# Refining a minibinder against a Sphingomonas response regulator

The target is a response regulator from Sphingomonas: MTDPLRLLFVDDDEDIRAIIGMALGLDGALEVRWASGGYEALRMLEDRRWQPECILLDVQMPDVSGDKVLSAIRSVPRAVDLPVILLTANVRSGDIMRYLGLGAIGVIAKPFDPLRLASEVRIMLEQARPVQSH

The starting minibinder is: NHKLTSEQIEELAKLLERWFERVLEEKEKELESEEEINKLRDKYSNKLDSIIKEILEIAEKLKKQ

Structure prediction before any mutation:
Amino acid sequence: MTDPLRLLFVDDDEDIRAIIGMALGLDGALEVRWASGGYEALRMLEDRRWQPECILLDVQMPDVSGDKVLSAIRSVPRAVDLPVILLTANVRSGDIMRYLGLGAIGVIAKPFDPLRLASEVRIMLEQARPVQSH
Amino acid sequence: NHKLTSEQIEELAKLLERWFERVLEEKEKELESEEEINKLRDKYSNKLDSIIKEILEIAEKLKKQ
């Protein structure tokens, strides 16, 4: 068992929060902190006591779009380089290219398999890291 | 890992079913044909069944520990 991946999950959906919380009871692959929207997420990123390794960010939140939250994250000096993965129900090839152009390292389609979320995120993080040559 | 109770496993399955249905309903609004809608319904149903089966298998293994 590897160390759990520290994840900031930004989504206003109470069912997803409950699903992820219960799935973590079966397998401890993630350490998740939850934000119901962009404002709460930004406040948590300024907290020096905890730092996520990755942010999962819902594109379709009612108050503020994920695009605007991503831009705001990139303006926070402590968070400017944090990997961001977007969550969306609509995964078309043109949409994927647009999200990558906004600075996301990947896109996860809803609905996703909660038992495979950690491994999917880890794969995206590995693909985003530069390979150091000898 | 800690164990989930039978009630918690049932709750998880119900939450997954509800979440999948909500996403499916929203996605169907953007589709143009009954054929596309039926394909999407089949895809989501198969994925949901597979996830629930895996949850039950993991839960059974944890009972034997």

All structures and binding outcomes here are computed predictions, not measurements.

## The helices and the N-terminal loop

The first step is Glu11Lys+Leu16Phe+Glu54Leu. Binder Glu11 touches target Met22, and Leu16 meets target Ile19 and Pro114. Binder Glu54 lies against target Leu115, near the like-charged Asp113, and forms a salt bridge with target Arg116. For this variant, predicted binding strength shrinks. Phe16 keeps its partners, but Lys11 loses steady contact and Leu54 cannot pair with a charge, so either loss may contribute. Mutations carry forward only when the prediction improves, so these are dropped.

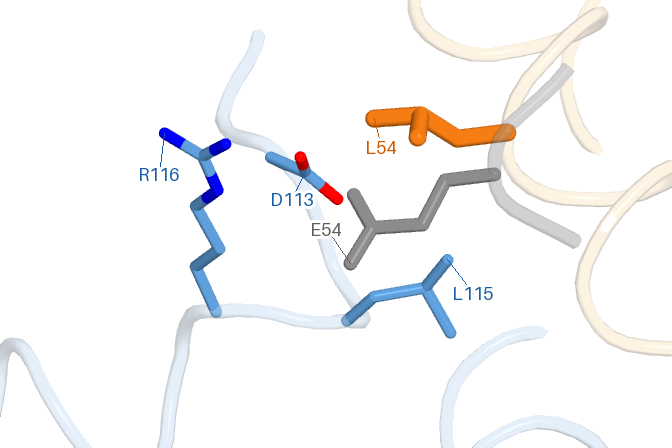
Glu54Leu, with the old side chain gray, the new one orange, and target Asp113, Leu115 and Arg116 blue. Throughout, dashed lines are the polar contacts of just the one model drawn; the text counts only contacts that most of the models share.

Next comes Asn1Arg+Trp19Ala+Glu30Leu. Asn1 only grazes the target, Trp19 spans target Ile16, Ile19, Lys110, Pro111 and Phe112, and Glu30 hydrogen-bonds to target Asn90. After these mutations, the binder is predicted to hold on far more loosely. No reliable complex emerges. Removing the broad tryptophan ring is a plausible cause, though it is not tested alone.

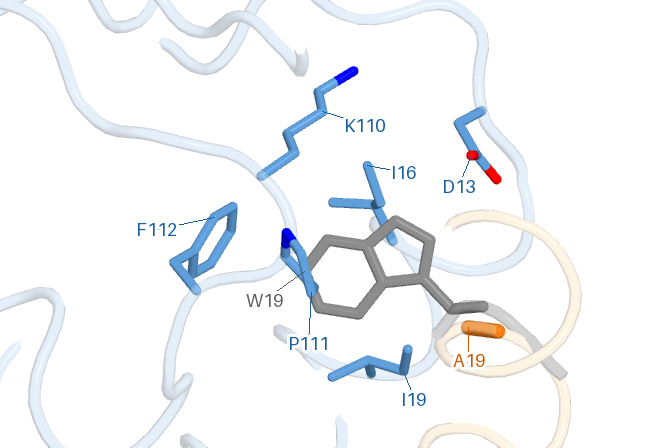
Trp19Ala laid onto the earlier pose, near target Ile16, Ile19, Pro111 and Phe112.

Asn1Ser changes only the binder's first residue, which brushes target Gly25, Leu26 and Asp27. The binder bearing it is expected to engage the target about as tightly as the best design so far. Ser1 makes no lasting contact, suggesting that this tip contributes little, and Asn1 stays.

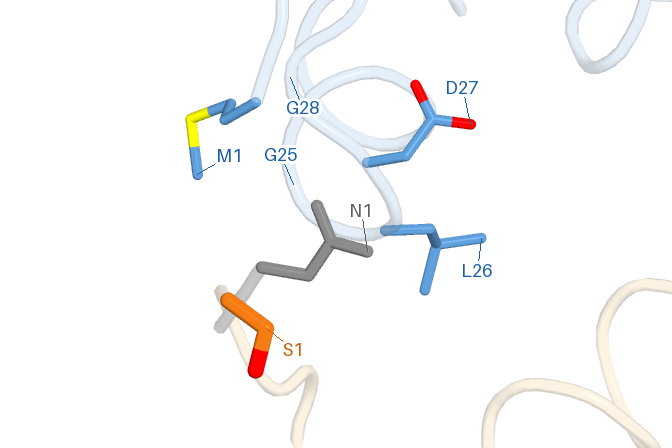
Asn1Ser beside target Gly25, Leu26 and Asp27.

Leu15Phe alters a first-helix residue resting on target Ala18 and Ile19. All told, this variant is predicted to bind far more weakly. It cannot be placed with confidence; the rigid ring is probably too bulky where the binder and target helices meet.

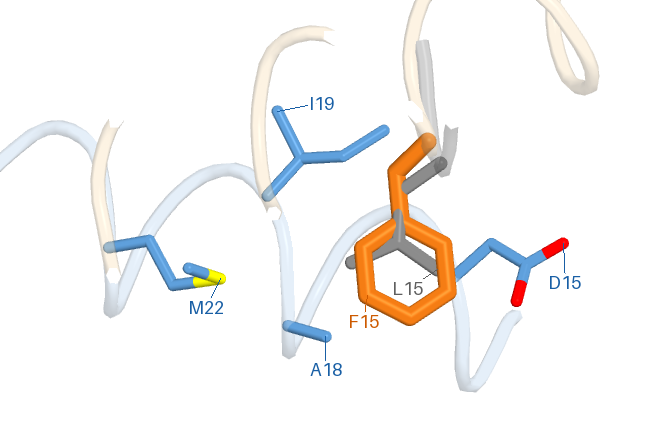
Leu15Phe laid onto the earlier pose, facing target Asp15, Ala18, Ile19 and Met22.

In Leu4Tyr+Lys27Gln+Ile51Leu, the old residues respectively touch target Leu26, hydrogen-bond to the backbone of target Ala89, and cover target Asp113 and Pro114. Swap these in and the design ends up a weaker predicted binder. Tyr4 gains a hydrogen bond to the backbone of target Met22, and Gln27 preserves the existing one. However, Leu51 shifts toward target Leu115 while binder Ile55 loses target Leu26 and Leu115, so disturbed hydrophobic packing may outweigh the gain.

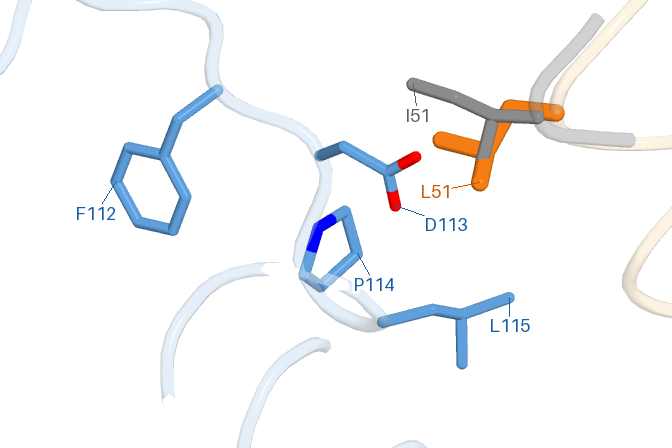
Ile51Leu beside target Phe112, Asp113, Pro114 and Leu115.

## Around target Pro111 and Ile19

Tyr44Lys replaces a second-helix ring that leans on target Pro111. With this mutation, predicted affinity falls. Lys44 still reaches the proline, although binder Ile58 loses target Leu115. Aromatic faces stack well against proline, and a flexible, charged chain is likely a poorer partner.

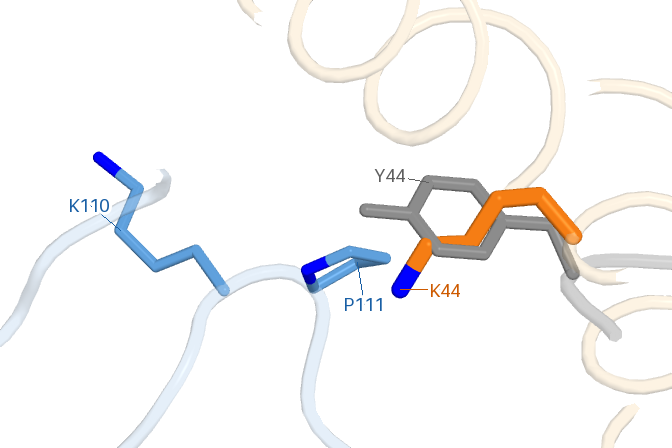
Tyr44Lys beside target Lys110 and Pro111.

The next step is Leu15Met+Leu16Phe+Leu62His. Binder Leu15 and Leu16 share target Ile19 and reach target Ala18 and Pro114 respectively, while Leu62 skims target Leu26. For this variant, computed binding strength shrinks. The new residues keep those partners and Met15 adds target Asp15, but binder Ile55 loses target Leu26. These small shifts offer no clear explanation.

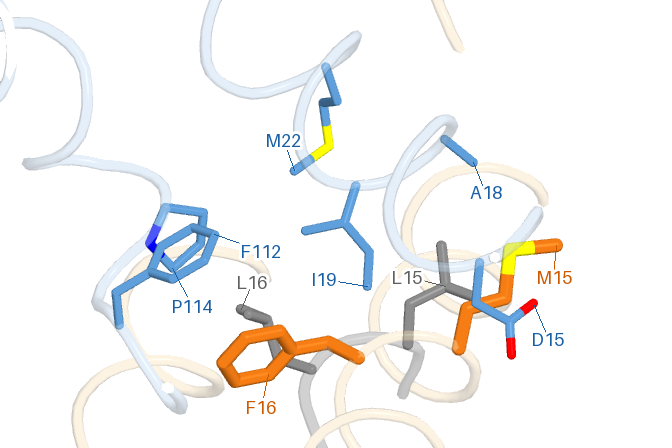
Leu15Met and Leu16Phe near target Asp15, Ala18, Ile19 and Pro114.

Phe20Leu exchanges another binder ring lying against target Pro111. After this mutation, the modelled binder holds on far more loosely than the best design so far. Leu20 still touches the proline, and the mixed changes elsewhere do not explain so large a drop. As at binder position 44, a flat aromatic face may matter more than contact alone.

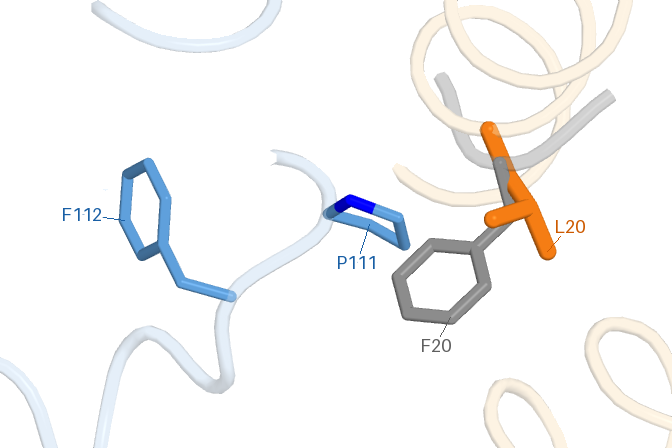
Phe20Leu beside target Pro111 and Phe112.

## The charged rim

His2Tyr+Glu11Asp+Glu54Met changes the binder residues touching target Gly25, Met22 and Leu115 respectively, with Glu54 also paired to target Arg116. The binder bearing these mutations is predicted to engage the target far less tightly. No dependable structure results, so the cause is unresolved, although methionine cannot form a salt bridge and aspartate has less reach than glutamate.

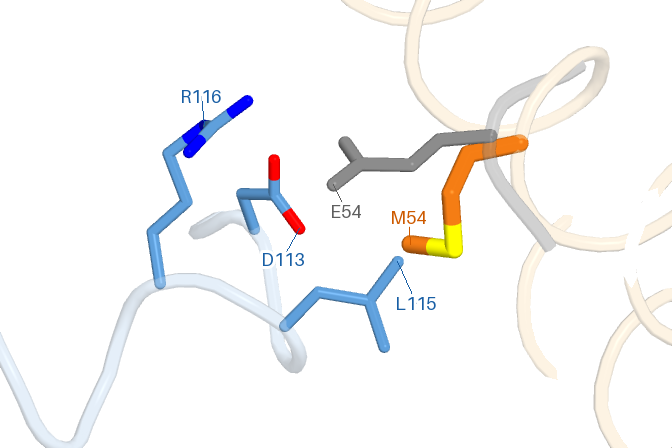
Glu54Met laid onto the earlier pose, near target Asp113, Leu115 and Arg116.

Arg22His replaces a binder arginine that forms salt bridges with target Asp13 and Asp15. All told, the variant is expected to bind much more weakly. His22 has no stable target contact. Shorter and mostly uncharged at neutral pH, histidine probably offers neither the reach nor the charge that this acidic patch favors.

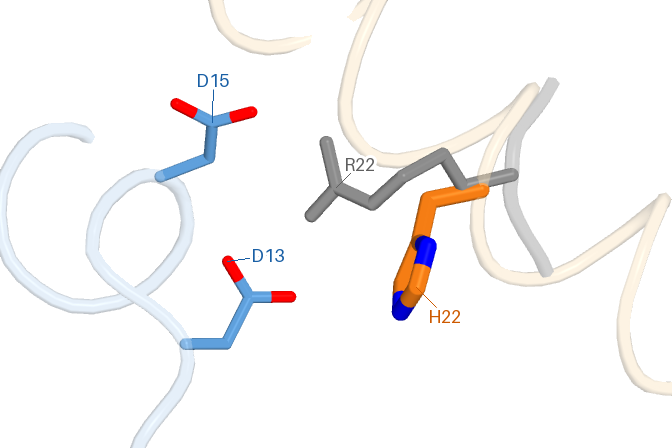
Arg22His facing target Asp13 and Asp15.

## The hydrophobic center

Leu12Phe+Leu15Glu+Ile51Val involves both binder helices. Leu12 sits against target Ile19 and Met22, Leu15 against target Ala18 and Ile19, and Ile51 against target Asp113 and Pro114. Make these swaps and the design ends up a much weaker predicted binder, with no trustworthy bound arrangement. Glu15 would put a negative charge on a nonpolar surface near target Asp15, a likely penalty, though the other mutations may contribute.

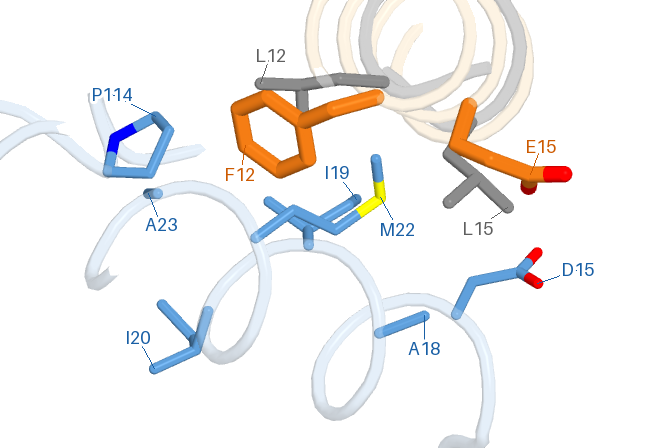
Leu12Phe and Leu15Glu laid onto the earlier pose, near target Asp15, Ala18, Ile19 and Met22.

Gln8Leu+Trp19Phe+Phe20Arg follows. Gln8 hardly reaches target Met22, Trp19 bridges the target surfaces around Ile19 and Pro111, and Phe20 adjoins that proline. With these mutations, predicted affinity falls steeply. The binder's placement becomes uncertain. Since Phe20Leu alone is so costly, losing that ring again is a reasonable suspect.

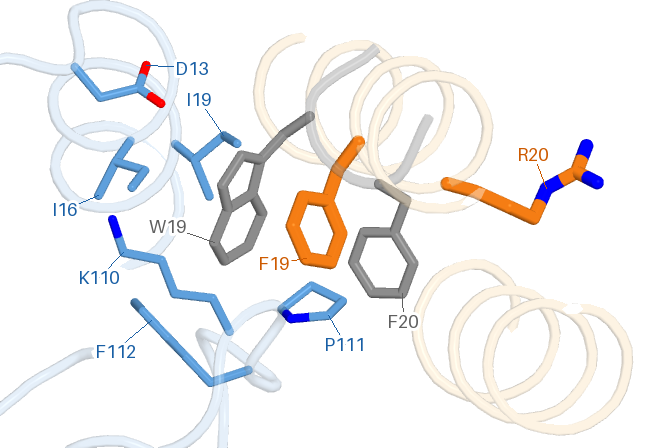
Trp19Phe and Phe20Arg laid onto the earlier pose, near target Ile16, Ile19, Pro111 and Phe112.

In Leu4Tyr+Leu12Met+Arg18Lys, the old Leu4 touches target Leu26, Leu12 meets target Ile19 and Met22, and Arg18 pairs with target Asp15. For this variant, predicted binding strength persists at about the same level. Tyr4 hydrogen-bonds to the backbone of target Gly21, Met12 settles against target Met22, Ala23 and Pro114, and Lys18 keeps the salt bridge. New contacts seem to balance lost ones, and the starting design remains the best so far.

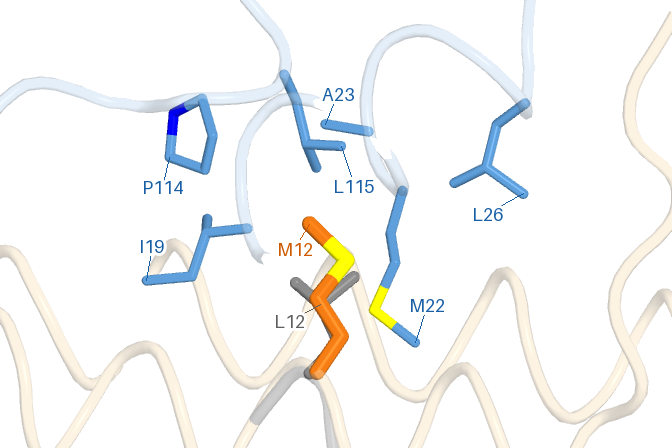
Leu12Met among target Ile19, Met22, Ala23 and Pro114.

The next step is Ala13Ile+Trp19Phe+Glu30Phe. Ala13 has no steady target contact, Trp19 covers target Ile16, Ile19, Lys110, Pro111 and Phe112, and Glu30 hydrogen-bonds to target Asn90. After these mutations, the binder is predicted to hold on more tightly than the best design so far, and all three carry forward.

Phe19 retains the tryptophan's partners, neither Ile13 nor Phe30 steadily touches the target, and binder Leu15 gains target Asp15. The smaller ring may fit better, or the other mutations may support the binder's fold, but none can be credited alone. The result also suggests that Trp19Phe is not the main problem in Gln8Leu+Trp19Phe+Phe20Arg.

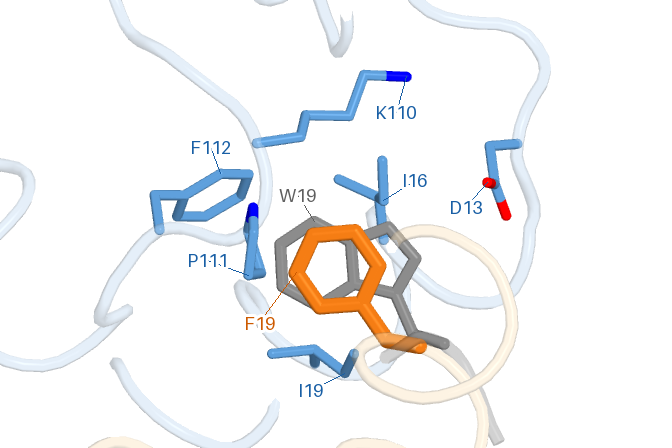
Trp19Phe among target Ile16, Ile19, Lys110, Pro111 and Phe112.

On this new background comes Leu16Ile+Phe19Leu+Ile55Lys. Leu16 touches target Ile19 and Pro114, Phe19 occupies the central site just described, and Ile55 meets target Leu26 and Leu115. The binder bearing these mutations is expected to engage the target far less tightly. There is no convincing complex to inspect, but losing the central ring and putting a charge against target leucines are both plausible costs.

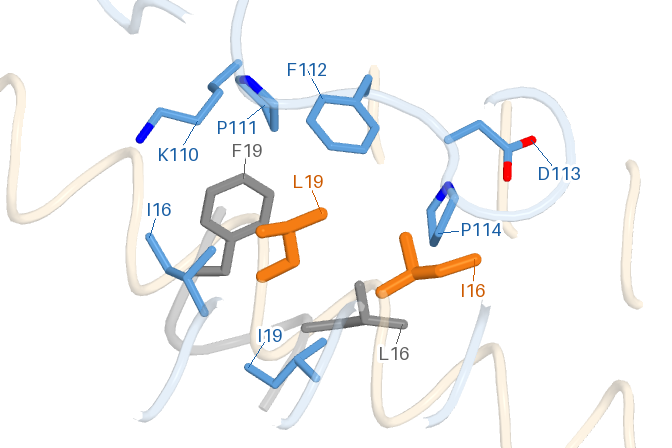
Phe19Leu and Leu16Ile laid onto the earlier pose, near target Ile16, Ile19, Phe112 and Pro114.

## The second helix and its neighbors

Lys47Trp replaces a binder lysine that hydrogen-bonds to the backbone of target Pro111. All told, this variant is predicted to bind more strongly, and the mutation is kept. Trp47 lies across target Pro111, Phe112 and Asp113. Its broad ring probably buries enough of this loop to repay the lost hydrogen bond, along with another lost between binder Lys27 and target Ala89.

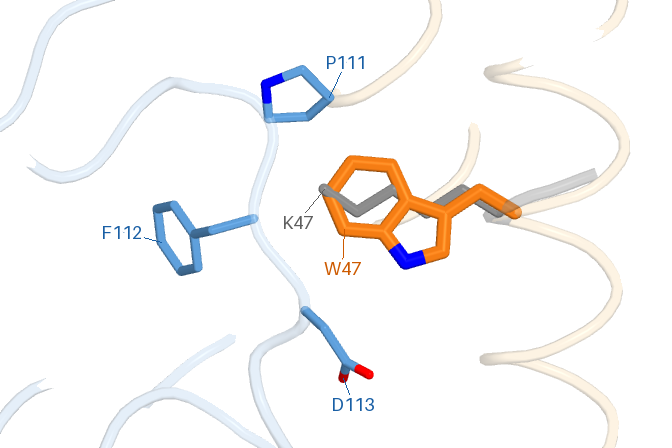
Lys47Trp beside target Pro111, Phe112 and Asp113.

In Leu4Phe+Glu54Met+Ile55Val, the old Leu4 touches target Leu26, Glu54 rests on target Leu115 near Asp113, and Ile55 contacts both target leucines. Swap these in and the design ends up a far weaker predicted binder. Phe4 adds target Gly25 and Met54 keeps target Leu115, but Val55 loses target Leu26 and scarcely reaches Leu115. Binder Lys27 also loses its contacts with target Ala89 and Lys110. Valine may leave a gap in the hydrophobic packing, though its effect is not isolated.

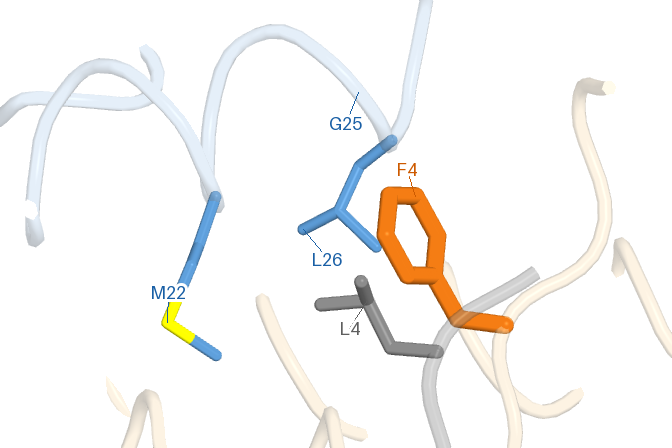
Leu4Phe beside target Met22, Gly25 and Leu26.

## The whole interface

The best design overall carries Ala13Ile+Trp19Phe+Glu30Phe+Lys47Trp: NHKLTSEQIEELIKLLERFFERVLEEKEKFLESEEEINKLRDKYSNWLDSIIKEILEIAEKLKKQ

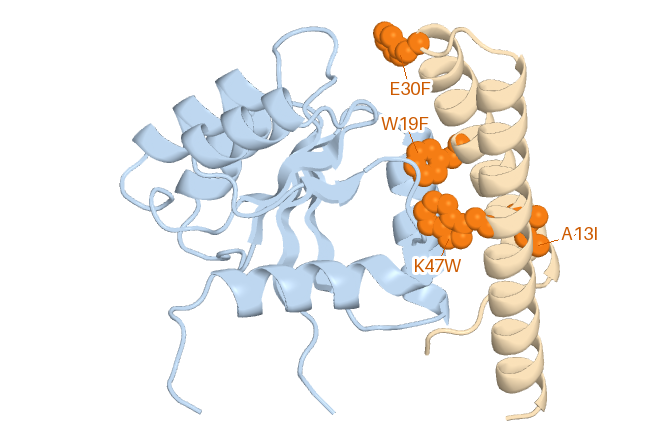
The final complex, with the target pale blue, the binder pale orange and side chains that differ from the start as orange spheres.

The predictions favor aromatic rings around target Pro111, supplied by binder Phe19, Phe20, Tyr44 and Trp47; single mutations support the last three. They also favor a long, positive side chain at binder position 22 to reach target Asp13 and Asp15, while either arginine or lysine appears to serve at binder position 18.

Aliphatic side chains complete the modelled interface: binder Leu12, Leu15 and Leu16 around target Ile19, and binder Ile55 and Ile58 against target Leu26 and Leu115. On the binder, the predictions argue against phenylalanine at 15, histidine at 22, and removing the rings at 20 or 44. Less certainly, because these mutations come in groups, they discourage a nonaromatic residue at 19, a charge at 15 or 55, and a shorter side chain at 55.